The target was the S4 domain protein from Moorella.

Target sequence: MPHPAGKDQYRTGKQPARCLKGLIMPSKNVPITTPSIRLDQFLKWAGIAATGGQAKAMIAGGLVRVNGQTEKRRSHPIGPGDEVEVKGDSYKLTAAPVD

Starting antibody Fv, with heavy (HC) and light (LC) chains each numbered sequentially: VH: EVQLVQSGAEVKKPGASVKVSCKASGYTFTLHAIYWVRQAPGQGLEWIGEINPALGNPNFNEKFKSRATLTVDTSTSTAYLELSSLRSEDTAVYYCARPGPSPYWGQGTLVTVSS VL: DIQMTQSPSSLSASVGDRVTITCKASQNIDDLLAWFQQKPGKAPKGLIYSATSLQSGVPSRFSGSGSGTDFTLTISSLQPEDFATYYCQQDYDPPLTFGQGTKVEIK

All structures and effects described here came from a computational model, and real binding may differ from these predictions.

## Design 1: LC Y92F and P94K

Two edits, Y92F and P94K, were made in CDR-L3. LC Tyr92 had formed a backbone-to-backbone hydrogen bond with target Gly53, and LC Pro94 had rested against target Thr51.

Predicted affinity increased, and this design became the parent, the basis for further edits. LC Phe92 kept the bond and added another from its backbone to target Thr51, which LC Lys94 only grazed. The loop may have settled more favorably, though either edit could have been responsible.

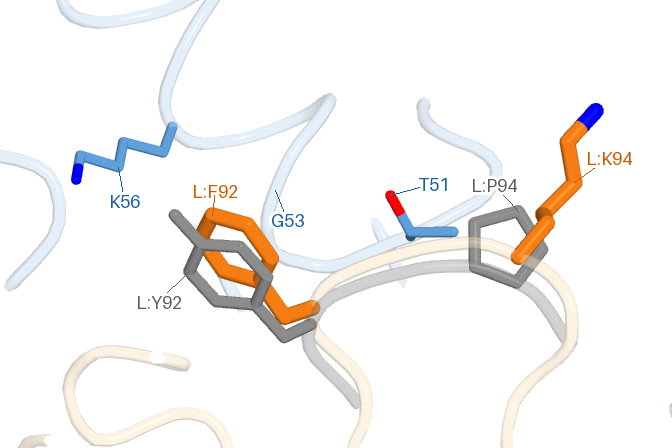
LC Y92F and P94K near target Thr51, Gly53 and Lys56, with old side chains gray, new ones orange and target residues blue. Only one of the repeated predictions is pictured each time, with dashes for its possible hydrogen bonds; the description keeps to bonds found in a majority of the models.

## Design 2: HC S102K and LC L32F

HC S102K replaced a serine hydrogen-bonded to target Thr33, while LC L32F replaced a CDR-L1 leucine lying against target Gly52.

The pair increased predicted affinity and was carried forward. LC Phe32 reached target Asp40, Lys44 and Arg74 as well as Gly52. HC Lys102 merely brushed target Asp99, and LC Asp91 lost a hydrogen bond to the target's Gly52 backbone. The ring's broader contact plausibly outweighed the lost bonds.

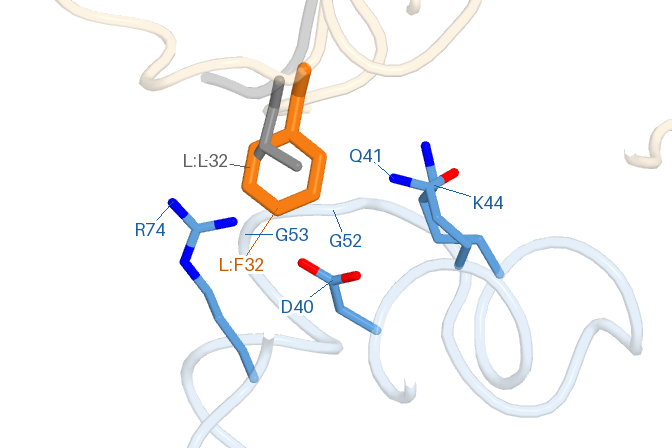
LC L32F among target Asp40, Lys44, Gly52 and Arg74.

## Design 3: HC G100W and LC L96E

HC G100W changed a CDR-H3 glycine that skimmed target Trp45, and LC L96E changed a CDR-L3 leucine in marginal contact with target Thr51.

Predicted affinity decreased sharply, and the parent was retained. The antibody could not be placed reliably on the target. A bulky indole may have lacked room, or the new carboxylate may have been costly to bury, but no contacts were available to distinguish these possibilities.

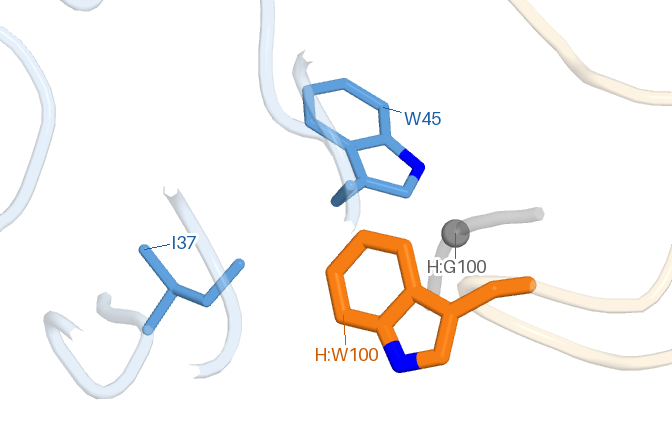
HC G100W with target Ile37 and Trp45.

## Design 4: HC L31N and A33S

The edits L31N and A33S made CDR-H1 more polar. HC Leu31 had packed against target Lys28 and Val30, and HC Ala33 had shared a backbone hydrogen bond with target Trp45.

The result was a decrease in predicted affinity, so neither edit was kept. HC Ser33 preserved the bond, while HC Asn31 made only glancing contacts around target Val30 and Trp45. Polar groups that shed water without gaining partners could have accounted for the loss.

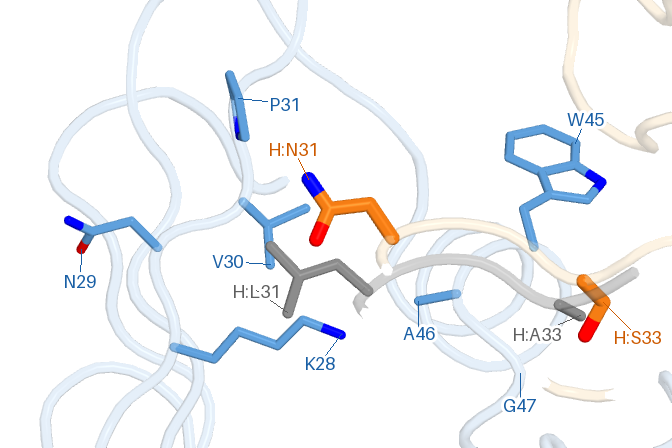
HC L31N and A33S near target Lys28, Val30 and Trp45.

## Design 5: HC P101D

The single edit P101D replaced a CDR-H3 proline that lay against target Trp45.

A large decrease in predicted affinity followed, leaving the parent in place. Yet HC Asp101 hydrogen-bonded to target Thr33 and Thr34 and packed against Ile37 and Trp45, although HC Tyr104 lost its bond to target Asp99. The new bonds probably could not repay the cost of loosening the loop and putting a charge beside hydrophobic residues.

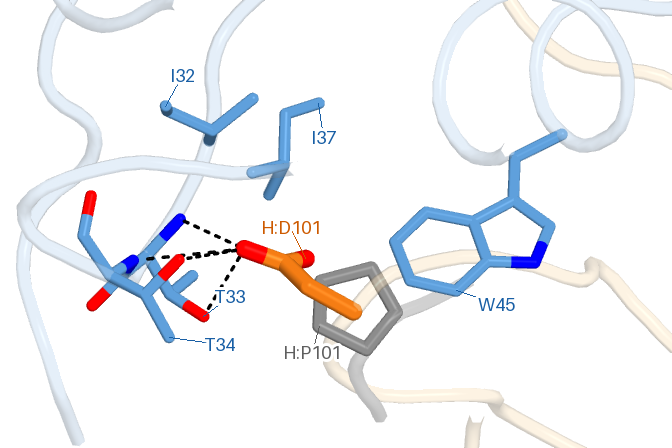
HC P101D beside target Thr33, Thr34, Ile37 and Trp45.

## Design 6: LC F32T and Y49L

F32T and Y49L exchanged two aromatic residues for smaller ones. LC Phe32 had contacted target Asp40, Lys44, Gly52 and Arg74, and LC Tyr49, in the framework, had leaned on target Trp45.

Together the edits greatly decreased predicted affinity and were dropped. No dependable binding geometry emerged. The smaller side chains may have failed to cover the same surface, but their separate effects were unresolved.

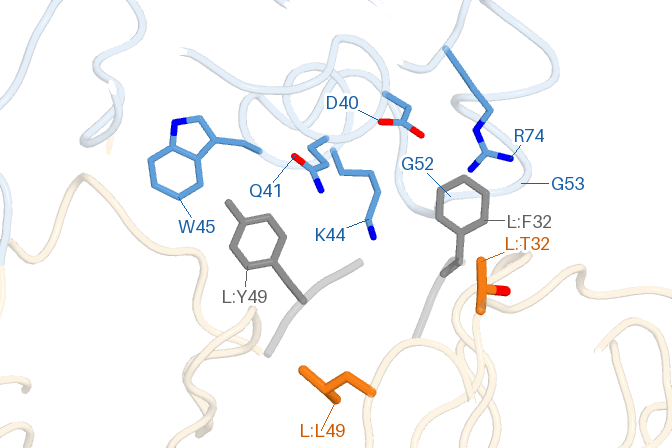
LC F32T and Y49L with target Asp40, Lys44, Trp45 and Arg74.

## Design 7: HC A33G and LC F32P

HC A33G removed the methyl group from a residue backbone-bonded to target Trp45. LC F32P replaced the ring that spanned target Asp40, Lys44, Gly52 and Arg74.

Predicted affinity decreased steeply, and the parent stood. The modelled complex was too uncertain for its contacts to be read. Since glycine frees a backbone and proline restricts it, either loop might have changed shape, compounding the loss of the aromatic ring.

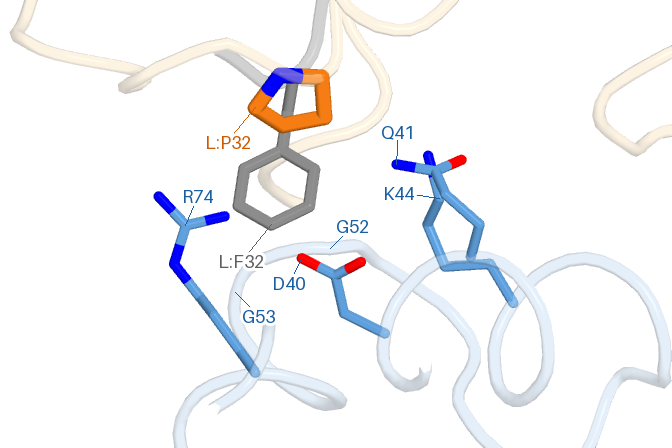
LC F32P, laid onto the parent's pose, with target Asp40, Lys44, Gly52 and Arg74.

## Design 8: HC L31A and LC F32Y

HC L31A shortened the leucine touching target Lys28 and Val30. LC F32Y added a hydroxyl to the ring beside target Asp40, Lys44, Gly52 and Arg74.

With an increase in predicted affinity, this design became the parent. LC Tyr32 retained most of the packing and hydrogen-bonded to target Asp40, Arg74 and the Gly52 backbone. HC Ala31 still touched target Val30, and HC Pro101 gained contact with target Ile37. Tyrosine seemed to suit this polar site by offering both a flat face and a hydrogen-bonding tip, although its effect was not isolated.

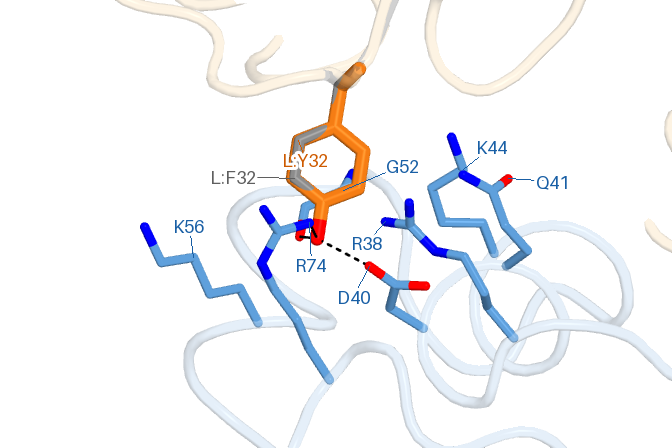
LC F32Y among target Asp40, Gly52, Lys56 and Arg74.

## Design 9: HC P99T and LC Y32S

HC P99T altered a CDR-H3 proline packed against target Trp45. LC Y32S replaced the tyrosine bonded to target Asp40, Gly52 and Arg74.

Predicted affinity decreased markedly, and both edits were discarded. HC Thr99 stayed against target Trp45 and bonded to its backbone, but LC Ser32 scarcely reached the target. The salt bridge to target Arg74 passed from LC Asp31 to LC Asp30. A hydroxyl on so short a side chain apparently could not stand in for tyrosine, and losing the proline may also have mattered.

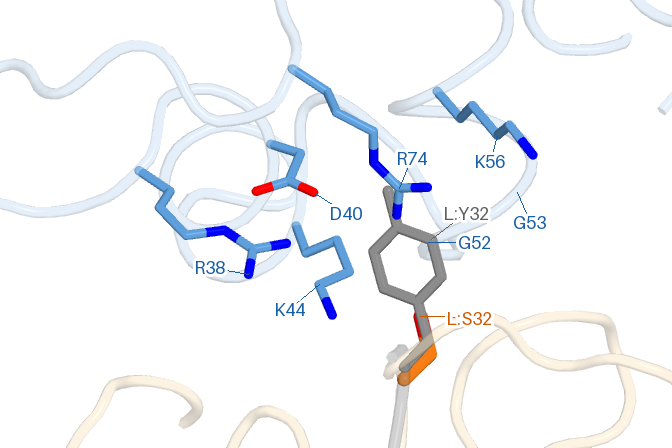
LC Y32S with target Asp40, Lys44, Gly52 and Arg74.

## Design 10: LC Y32K and F92T

Y32K put a flexible cation in place of the ring bonded to target Asp40, Gly52 and Arg74. F92T replaced a phenylalanine that lay against target Gly53 and bonded through its backbone to Thr51 and Gly53.

This combination decreased predicted affinity and was not adopted. The antibody took a different pose, with LC Lys32 just grazing target Gln41 and the LC Thr92 backbone bonded to target Lys44. The shift suggested that one or both rings had helped set the original orientation.

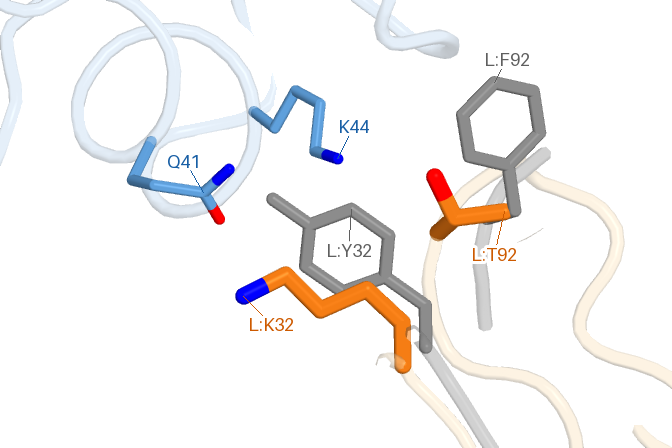
LC Y32K and F92T near target Gln41 and Lys44, with the parent laid onto the new pose.

## Design 11: HC G100S and LC F92V

HC G100S gave a side chain to the glycine bordering target Trp45. LC F92V replaced the phenylalanine that contacted target Thr51 and Gly53.

The decrease in predicted affinity was large, and the parent was kept. LC Val92 preserved the backbone bonds but no longer packed against target Gly53. The HC Ser100 backbone bonded to target Trp45, while HC Ala33 lost its own bond there, and packing at target Val30 and Gly47 disappeared. Taken with design 3, this hinted that HC position 100 favored glycine, though both designs carried a second edit.

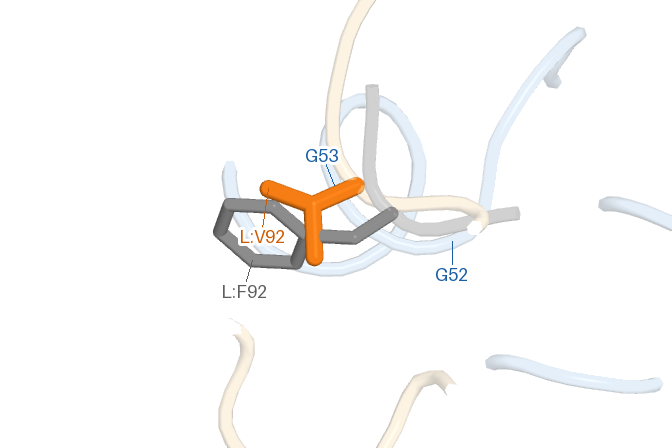
LC F92V beside target Gly52 and Gly53.

## Design 12: HC N59V and LC Y32Q

HC N59V changed a CDR-H2 asparagine resting on target Ala50. LC Y32Q substituted an amide for the phenol bonded to target Asp40, Gly52 and Arg74.

Predicted affinity decreased substantially, so the edits went no further. HC Val59 maintained the contact with target Ala50. LC Gln32 touched target Gly52 and bonded to Lys44, but reproduced none of the tyrosine's hydrogen bonds, which made it the likelier cause.

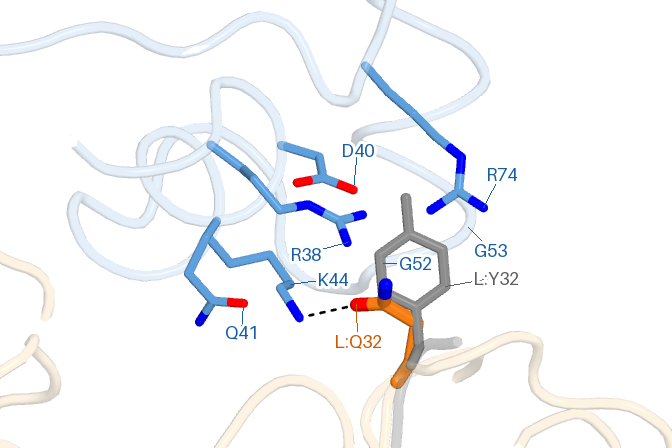
LC Y32Q among target Asp40, Lys44, Gly52 and Arg74.

## Design 13: LC D31N and S50R

D31N neutralized a CDR-L1 aspartate that formed salt bridges with target Arg38 and Arg74. S50R replaced a CDR-L2 serine hydrogen-bonded to target Gln41.

The design was set aside after a sharp decrease in predicted affinity. It yielded no trustworthy pose, but electrostatics offered a likely explanation: the edits removed a negative charge and added a positive one near the target's arginines.

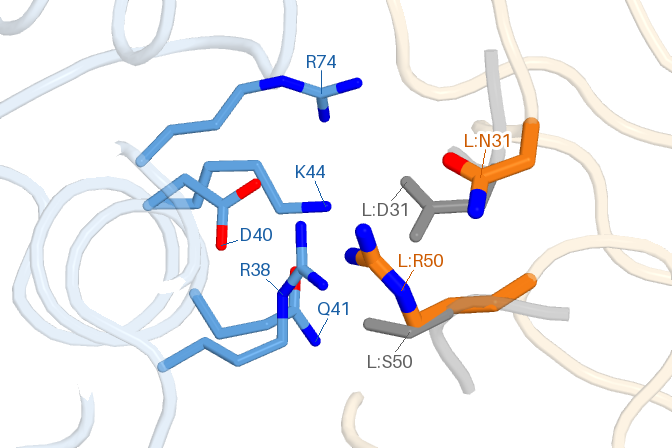
LC D31N and S50R with target Arg38, Gln41 and Arg74.

## Design 14: LC Y49H and D91R

Y49H shrank the ring lying against target Gln41 and Trp45. D91R reversed the charge of a CDR-L3 aspartate that was salt-bridged to target Lys44 and backbone-bonded to Gly52.

Predicted affinity decreased greatly, and the parent remained. LC Arg91 kept only the backbone bond, and LC His49 only the contact with target Trp45. The heavy chain also lost contacts with target Ile37, Trp45 and Gly47. Turning an ion pair into a meeting of like charges probably contributed.

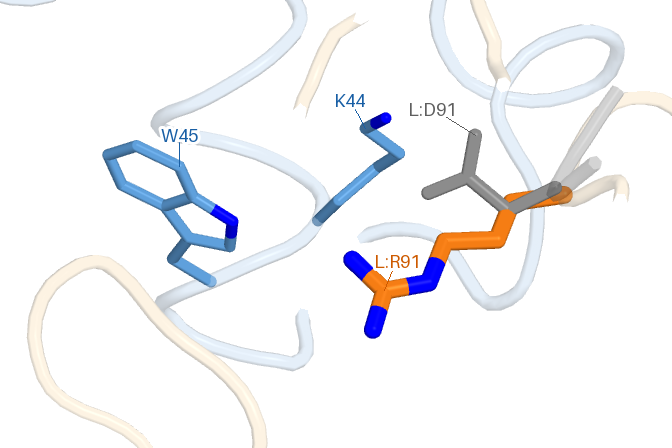
LC D91R near target Lys44 and Trp45.

## Design 15: HC A31S

A31S added a hydroxyl to the CDR-H1 alanine that touched target Val30.

Predicted affinity was essentially unchanged, and the parent kept its alanine. HC Ser31 made the same contact, suggesting that either small side chain could serve here.

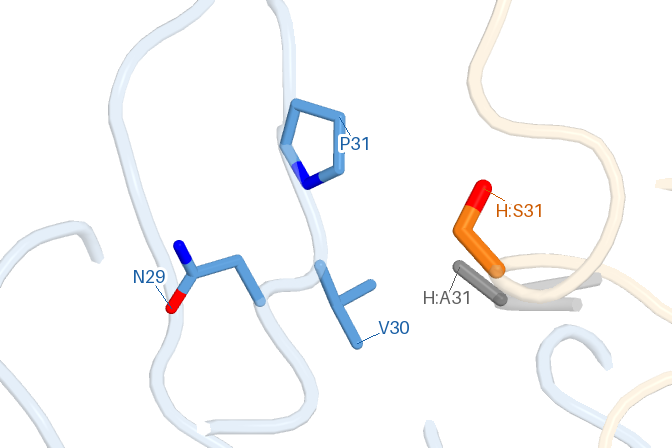
HC A31S beside target Asn29, Val30 and Pro31.

## Design 16: LC S50V

S50V placed a branched, nonpolar side chain where serine had hydrogen-bonded to target Gln41.

The edit increased predicted affinity and was kept. LC Val50 gave up the bond and packed against target Arg38 and Gln41. LC Asp30 gained packing with target Lys56, while contacts with target Val30, Ile37 and Thr51 were lost elsewhere. Arginine and glutamine have hydrocarbon stems beneath their polar tips, and covering these may have been worth more than the serine's bond.

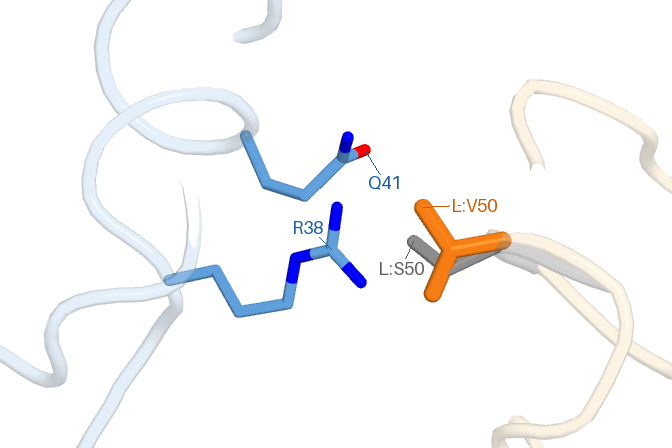
LC S50V near target Arg38 and Gln41, with the parent laid onto the new pose.

## What the predictions favored

Design 16 was the best overall, with predicted affinity far above that of the starting antibody. It carried HC L31A and S102K, and LC L32Y, S50V, Y92F and P94K.

Final sequence: VH: EVQLVQSGAEVKKPGASVKVSCKASGYTFTAHAIYWVRQAPGQGLEWIGEINPALGNPNFNEKFKSRATLTVDTSTSTAYLELSSLRSEDTAVYYCARPGPKPYWGQGTLVTVSS VL: DIQMTQSPSSLSASVGDRVTITCKASQNIDDYLAWFQQKPGKAPKGLIYVATSLQSGVPSRFSGSGSGTDFTLTISSLQPEDFATYYCQQDFDKPLTFGQGTKVEIK

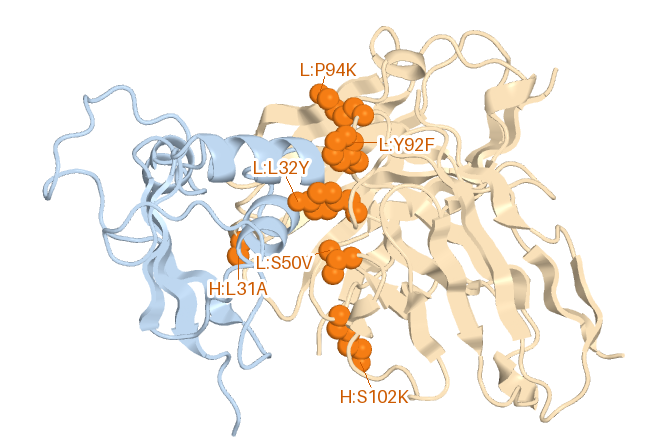
The final complex, with the target pale blue, the antibody pale orange and side chains that differ from the start as orange spheres.

The predictions favored a light chain that met the target's basic residues with acids: LC Asp30 at target Lys56, LC Asp31 at target Arg38 and Arg74, and LC Asp91 at target Lys44. They also favored an aromatic ring at LC position 32, preferably a tyrosine bonding to target Asp40, Gly52 and Arg74, although this position was never edited alone. A compact nonpolar residue suited LC position 50, while LC Tyr49 and Phe92 supplied packing at target Trp45 and Gly53, respectively.

In the heavy chain, the preferred arrangement surrounded target Trp45 with HC Pro99 and Pro101, kept the glycine between them and held the target backbone through HC Ala33 and Asn52. A small residue sufficed at HC position 31.

The predictions disfavored designs that removed the light-chain rings, brought arginine near the target's basic residues or replaced HC Pro101 with an acid. Added hydrogen bonds accompanied better predicted affinity when the surrounding packing and charge pairing survived, but were no guarantee of it.